User: What surface does this nanobody cover on Caenorhabditis briggsae protein CBG26759?

Target: MRPWFLLLLFIVAFSIANAQNEEYRKMTMWIIERQLFWLKVAIKENNYPQIVRLFNFKGAENVTGVIEEYKNVEFHVKTLEFRSTIRKNLIEGYLNTVNLLTKERRQYAVFLQRSAKSTTDWQIWMRLMSGPLDRTTPSPKI

Starting binder: QVQLQESGGGLVQPGGSLRLSCAASGTTRTLLDIGWYRQAPGKERELVASILGISKIYYAESVEGRFTISRDNVKNTLYLQMNSLKPEDTAMYYCRDTQSNSWGQGTQVTVSS

Predicted complex (target, then binder):
């Protein structure tokens, strides 16, 4: 009886942990998708103030650079390596892009930080990946 | 300026159903990022269900399979059909248009025997 009870408790705890992890993954995927949707709308409209609200520049506000980098790309949030912080203020993940004109593929680490400045409650920035994880994307030495 | 008005809340027994409505006014644009949030006493406001763009729909896991979000673009109205209601669904329910950061005043849903 005791061995079966311990096994049952483990199965229940494992099932609960998996359900919570899937909920976090599902919510973070939606938050990232929503942010990218509005970033693309702002880029298409050349809405500089909205790009500033949606994007975390980490320094000087290079809005033109954001527009040029992303105006012709399709985003694919496909990584299983999403990391949500337990403090709910930072989302980390990975995404791929395909340039719709050149067919060039790139891979980015993506970061969302909660911010009251943004209409989505988040600011996004992306860092071009280097190394073996971007096999379908050219080397990121830019 | 987007204005949102929720309706359809009320008191219902566990296992019951309610349909919430959110009427939008002050705009002619289709609302492309509109959703339902809820806040229970002593808890943070949480996203329940949302529509992004034409057809992308999100449900929180706690409501998936029981709640259905829909939109009538002609009437500019968002709906939340809530079935199989549980006591833990008790909350103030809010409609939000994310693009304009507009919130409605909310409608209370209470699930109690």
């Amino acid at each position: 009886m005791r061995p079966w009870f311990l096994l049952l408790l483990f199965i229940v705890a494992f099932s609960i942990a998996n359900a919570q992890n899937e909920e976090y993954r599902k919510m973070t995927m939606w938050i990232i998708e929503r942010q990218l949707f509005w970033l693309k709308v702002a880029i298409k409209e050349n809405n500089y103030p909205q790009i500033v609200r949606l994007f975390n520049f980490k320094g000087a506000e290079n809005v033109t650079g954001v527009i040029e980098e992303y105006k012709n790309v399709e985003f694919h949030v496909k990584t299983l390596e999403f990391r949500s912080t337990i403090r709910k203020n930072l989302i980390e993940g990975y995404l791929n892009t395909v340039n719709l004109l050149t067919k060039e593929r790139r891979q980015y680490a993506v970061f969302l930080q909660r911010s009251a400045k943004s209409t989505t409650d988040w600011q996004i920035w992306m860092r071009l990946m280097s190394g073996p994880l971007d096999r379908t994307t050219p080397s990121p030495k830019i | 300026q987007v204005q949102l008005q929720e309706s359809g809340g009320g008191l219902v027994q566990p296992g019951g159903s309610l349909r919430l409505s959110c009427a939008a006014s002050g705009t002619t644009r289709t609302l492309l990022d509109i959703g339902w949030y809820r806040q229970a006493p002593g808890k943070e406001r949480e996203l329940v269900a949302s529509i992004l763009g034409i057809s992308k729909i999100y449900y929180a896991e706690s409501v998936e399979g029981r709640f259905t979000i829909s939109r009538d673009n002609v009437k500019n109205t968002l709906y939340l059909q809530m079935n199989s209601l549980k006591p833990e669904d008790t909350a103030m329910y809010y409609c939000r248009d994310t693009q304009s950061n507009s919130w409605g005043q909310g409608t209370q849903v209470t699930v109690s025997s």

Expert: Mainly a helical face, where the target's aromatic W30, F37 and W38 lie among charged K26, E33 and R34. Numbering runs sequentially along each chain, without an antibody scheme. All structures and binding outcomes here are computed, not measured.

User: Is the binder's Q99R edit, in CDR3, an improvement or a regression?

Expert: A large predicted regression. Q99 rests against the target's W38, but with arginine there is no reliable docking, so no contacts explain the loss.

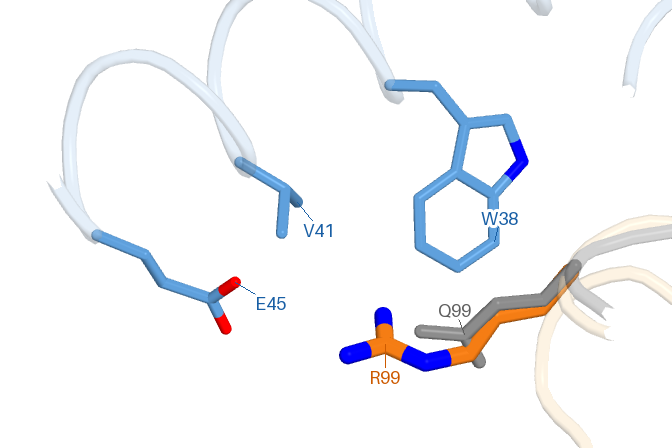
Q99R laid onto the earlier pose near W38, V41 and E45, with the old side chain gray, the new one orange and target residues blue. Throughout, dashed lines are the polar contacts of just the one model drawn; the text follows the consensus of the predictions, so the two can differ.

User: Does D33E, in CDR1, compromise recognition?

Expert: No, predicted recognition improves, making this the running best. Glutamate keeps aspartate's packing against the target's R34 and W38 and its hydrogen bond to W38, and adds a salt bridge to R34. The extra methylene probably helps the acid reach.

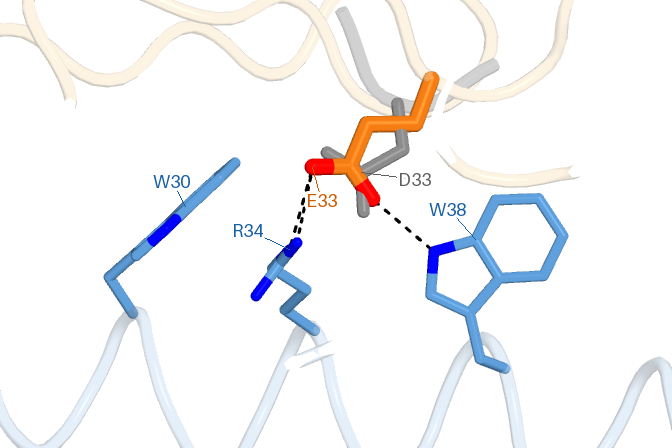
D33E beside target W30, R34 and W38.

User: Do G53F in CDR2 and T98S and Q99Y in CDR3 together reduce affinity?

Expert: Yes, predicted affinity falls sharply. Beforehand, G53 grazes the target's F37, while T98 and Q99 lean on W38. The variant has no dependable pose, and no single edit can be blamed.

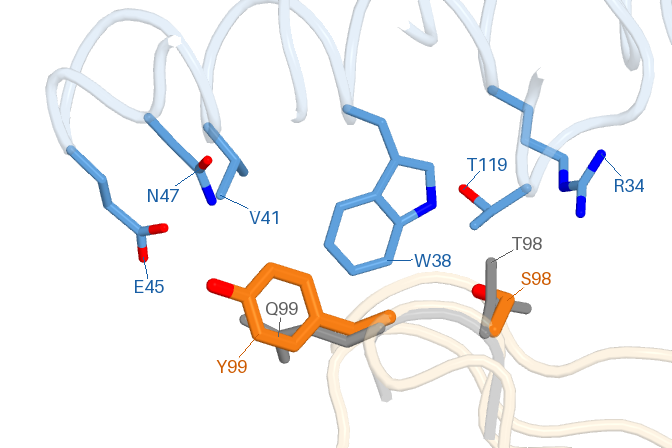
Q99Y and T98S laid onto the earlier pose near target R34, W38 and T119.

User: Does L52F, in CDR2, weaken or strengthen binding?

Expert: It weakens predicted binding. Leucine touches the target's W30, R34 and F37. Phenylalanine trades W30 for E33, and the binder's S50 also loses W30, which may be the cost here.

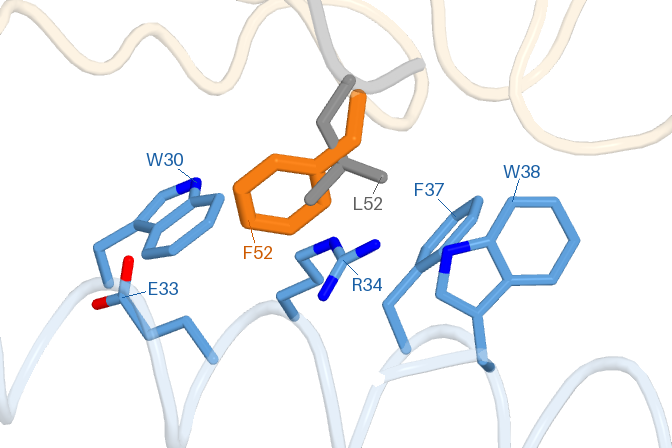
L52F among target W30, E33, R34 and F37.

User: Is L52H predicted to bind more strongly?

Expert: No, it appears to bind far more weakly, with no trustworthy pose. A small polar ring may be a poor substitute for leucine against the target's W30 and F37.

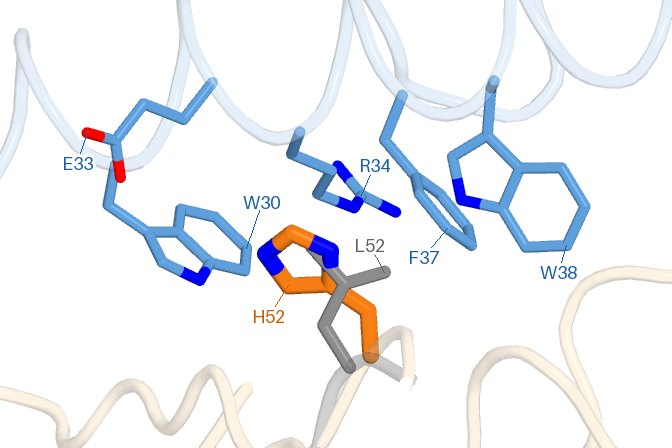
L52H near target W30, R34 and F37.

User: Is S50D, also in CDR2, a step forward or back?

Expert: A predicted step forward, and it joins D33E in the running best. Serine simply lies against the target's W30. Aspartate adds a hydrogen bond to it and a salt bridge to R34, plausibly suiting both donors. The binder's R96 also regains a starting salt bridge to the target's D121.

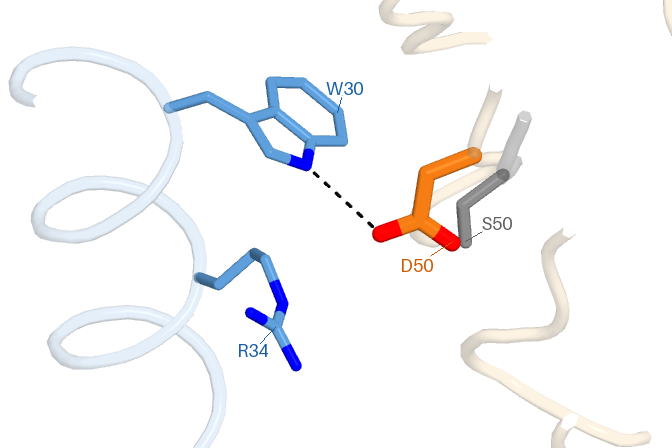
S50D beside target W30 and R34.

User: Does R96L, in CDR3, compromise recognition?

Expert: Yes, severely, in the prediction. Although close to the target's similarly charged R34, arginine hydrogen-bonds to the T119 backbone and pairs with D121 in a target loop. Leucine makes no lasting contact, and the binder's D50 loses its bridge to R34. Arginine's polar reach seems to outweigh any repulsion.

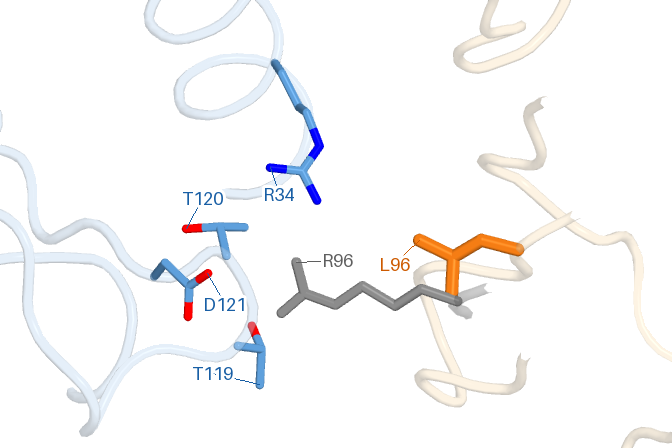
R96L near target R34, T119 and D121.

User: Do E33D, T98D and Q99F together lower affinity?

Expert: Yes, expected affinity drops steeply, and no convincing complex forms. The binder's E33 had held R34 and W38, T98 had touched T120, and Q99 had met W38. E33D undoes an earlier gain, but its share is unknown.

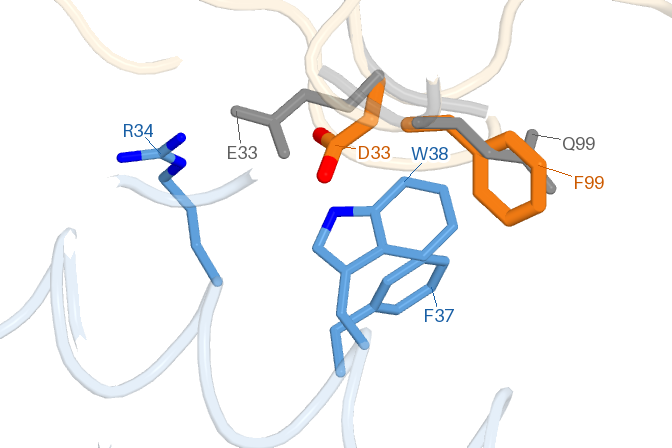
E33D and Q99F laid onto the earlier pose near target R34, F37 and W38.

User: Do T30I in CDR1 plus L52Y and I54K in CDR2 weaken or strengthen binding?

Expert: They strengthen predicted binding, and all three enter the running best. Binder positions 30 and 54 make no steady contact before or after. Tyrosine keeps leucine's contacts with the target's R34 and F37 but gives up W30 and E33.

Elsewhere, the binder's L32 gains V41, L47 gains W30 and Y58 gains M27, while K56 loses W30 and E33, and Y59 loses its backbone hydrogen bond to K26. The new nonpolar packing may compensate, but no edit can be credited alone.

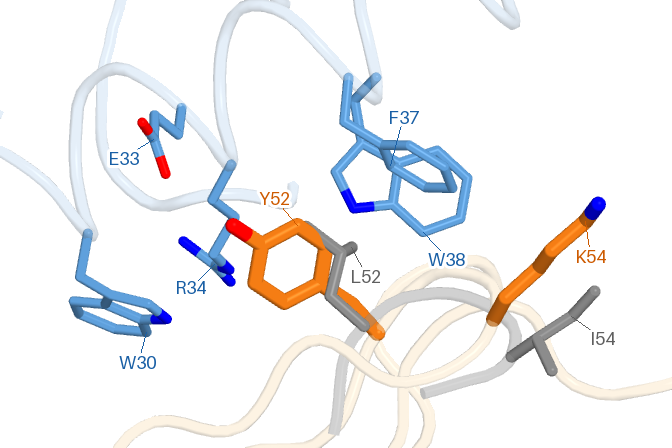
L52Y and I54K, with target W30, R34 and F37.

User: Is E33R predicted to bind more strongly?

Expert: No, far more weakly, without a reliable docking. It removes the acid that bonds to the target's R34 and W38, and probably sets positive charge against R34.

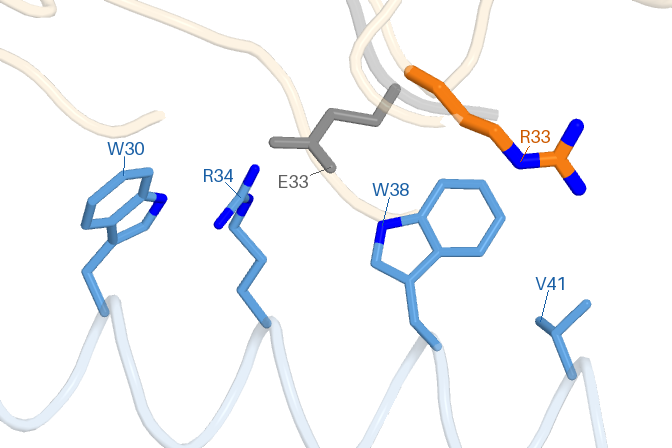
E33R laid onto the earlier pose near target R34 and W38.

User: Is Q99F alone an improvement or a regression?

Expert: Neither; it is predicted to perform on par, so Q99 stays. Phenylalanine keeps the contact with the target's W38 and adds Q50, without evident benefit. This suggests it was not the sole problem in the earlier design containing it.

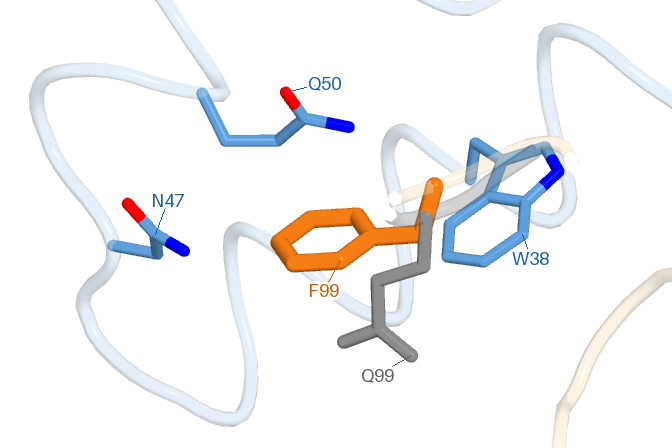
Q99F beside target W38, N47 and Q50.

User: Does Y58S, in CDR2, compromise recognition?

Expert: Yes, modelled recognition suffers badly. Tyrosine spans the target's K26, M27 and W30, whereas serine reaches only W30. The binder's D50 loses its hydrogen bond, and its E61 approaches the target's likewise negative E23. The broad ring seems to steady this end of the interface.

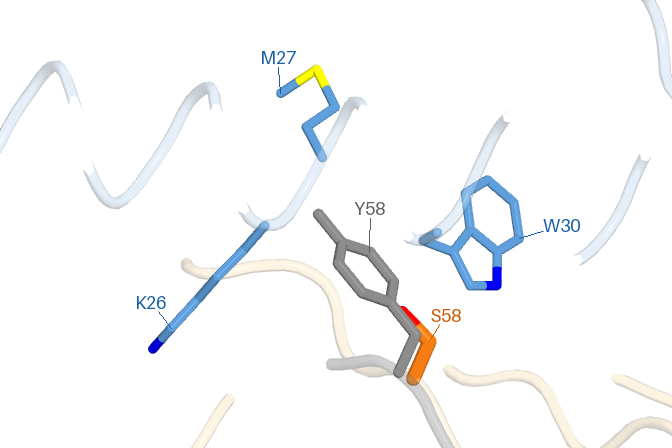
Y58S beside target K26, M27 and W30.

User: Does the reversion D50S reduce affinity?

Expert: Yes, predicted affinity is much lower. Serine only brushes the target's W30, and the binder's E61 again nears E23. D50 no longer bridges to R34 in the running best, so its hydrogen bond and packing with W30 probably matter in themselves.

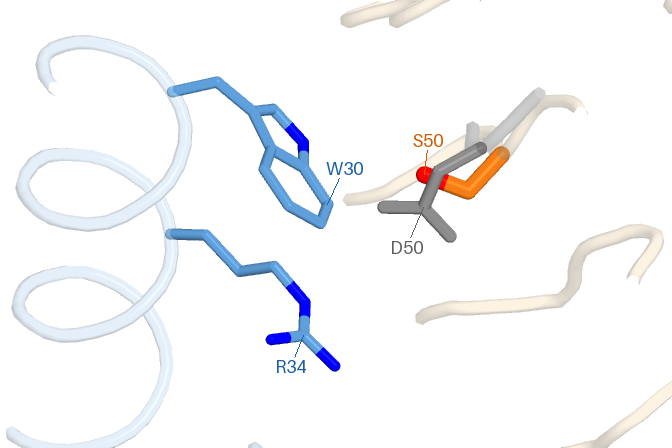
D50S beside target W30 and R34.

User: Do E33D, G53S and R96Y together weaken or strengthen binding?

Expert: They greatly weaken predicted binding, which the contacts do not readily explain. D33 keeps glutamate's interactions, Y96 keeps the T119 hydrogen bond, and S53 touches F37 and bonds to the backbone of the target's E33. The binder's Y52 moves from F37 to W30 and E33, K56 regains E33, and L32 loses V41.

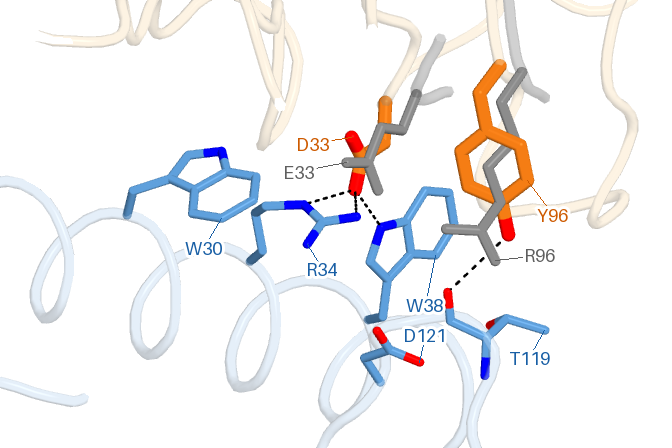
E33D and R96Y near target R34, W38 and T119.

User: Is R96S predicted to bind more strongly?

Expert: No, much more weakly, and its placement is uncertain. Serine is probably too short to replace arginine's bond to the target's T119 backbone, though the tyrosine design hints that this bond is not the whole story.

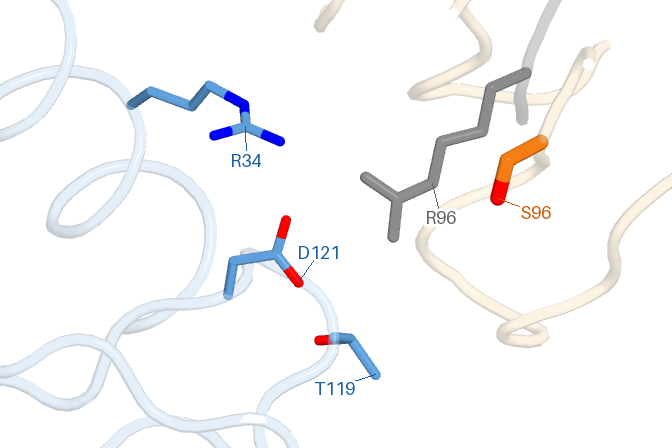
R96S near target R34, T119 and D121.

User: Is L32F, in CDR1, an improvement or a regression?

Expert: A predicted regression. Both side chains touch the target's F37, W38 and V41, but the binder's Y58 loses K26. The bulkier ring may shift the binder slightly.

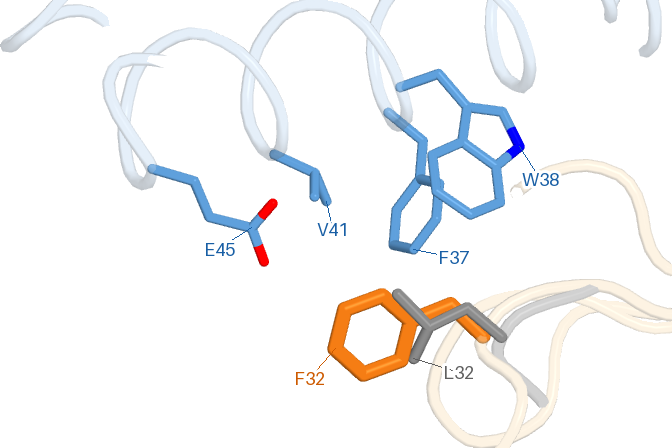
L32F against target F37, W38 and V41.

User: Do L32M, Y52I and R96H together compromise recognition?

Expert: Yes, predicted recognition declines. Methionine keeps leucine's partners, and isoleucine adds the target's W30 and W38 to R34 and F37. Histidine loses the T119 bond and makes no stable contact, while the binder's K56 replaces L47 against W30. R96H is a plausible cause, but it is not isolated.

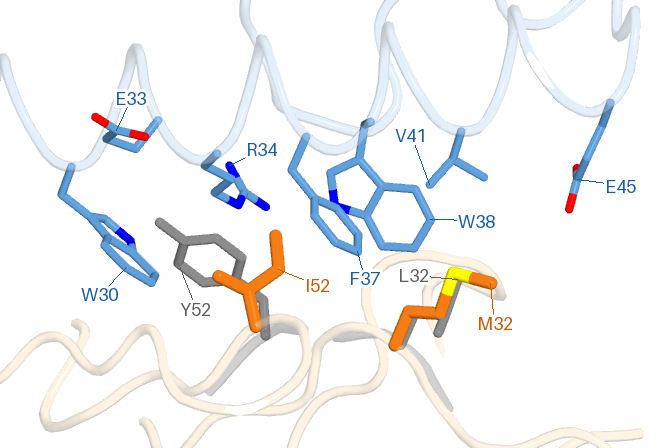
Y52I and L32M among target W30, F37, W38 and V41.

User: Which design is best overall, and what does this target want?

Expert: The design carrying T30I, D33E, S50D, L52Y and I54K, which has a confidently modelled interface and is predicted to bind far better than the start.

Final binder: QVQLQESGGGLVQPGGSLRLSCAASGTTRILLEIGWYRQAPGKERELVADIYGKSKIYYAESVEGRFTISRDNVKNTLYLQMNSLKPEDTAMYYCRDTQSNSWGQGTQVTVSS

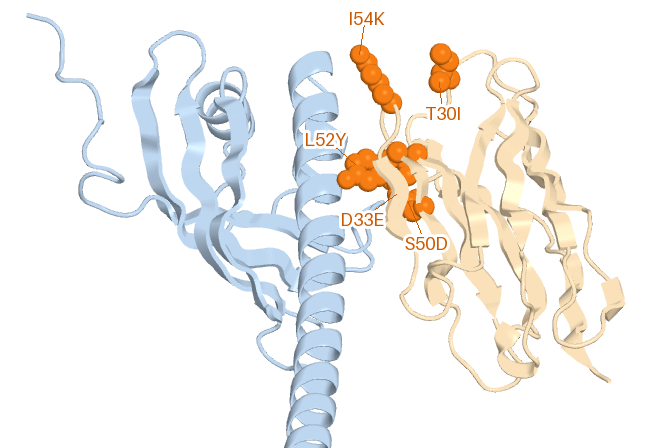
The final complex, with the target pale blue, the binder pale orange and changed side chains as orange spheres.

The predictions favor acids at binder positions 33 and 50: glutamate reaching the target's R34 and W38, and aspartate hydrogen-bonding to W30. Around them, they favor leucine at 32 against F37, W38 and V41, tyrosine at 58 across K26, M27 and W30, and arginine at 96 beside the T119 loop. Tyrosine at 52 fits against R34 and F37, though it is supported only alongside its companion edits. Position 99 accepts glutamine or phenylalanine against W38.

They disfavor arginine at 33 or 99, serine at 50 or 58, phenylalanine at 32, phenylalanine or histidine at 52, and replacing R96. Extra contacts alone do not ensure better predicted binding.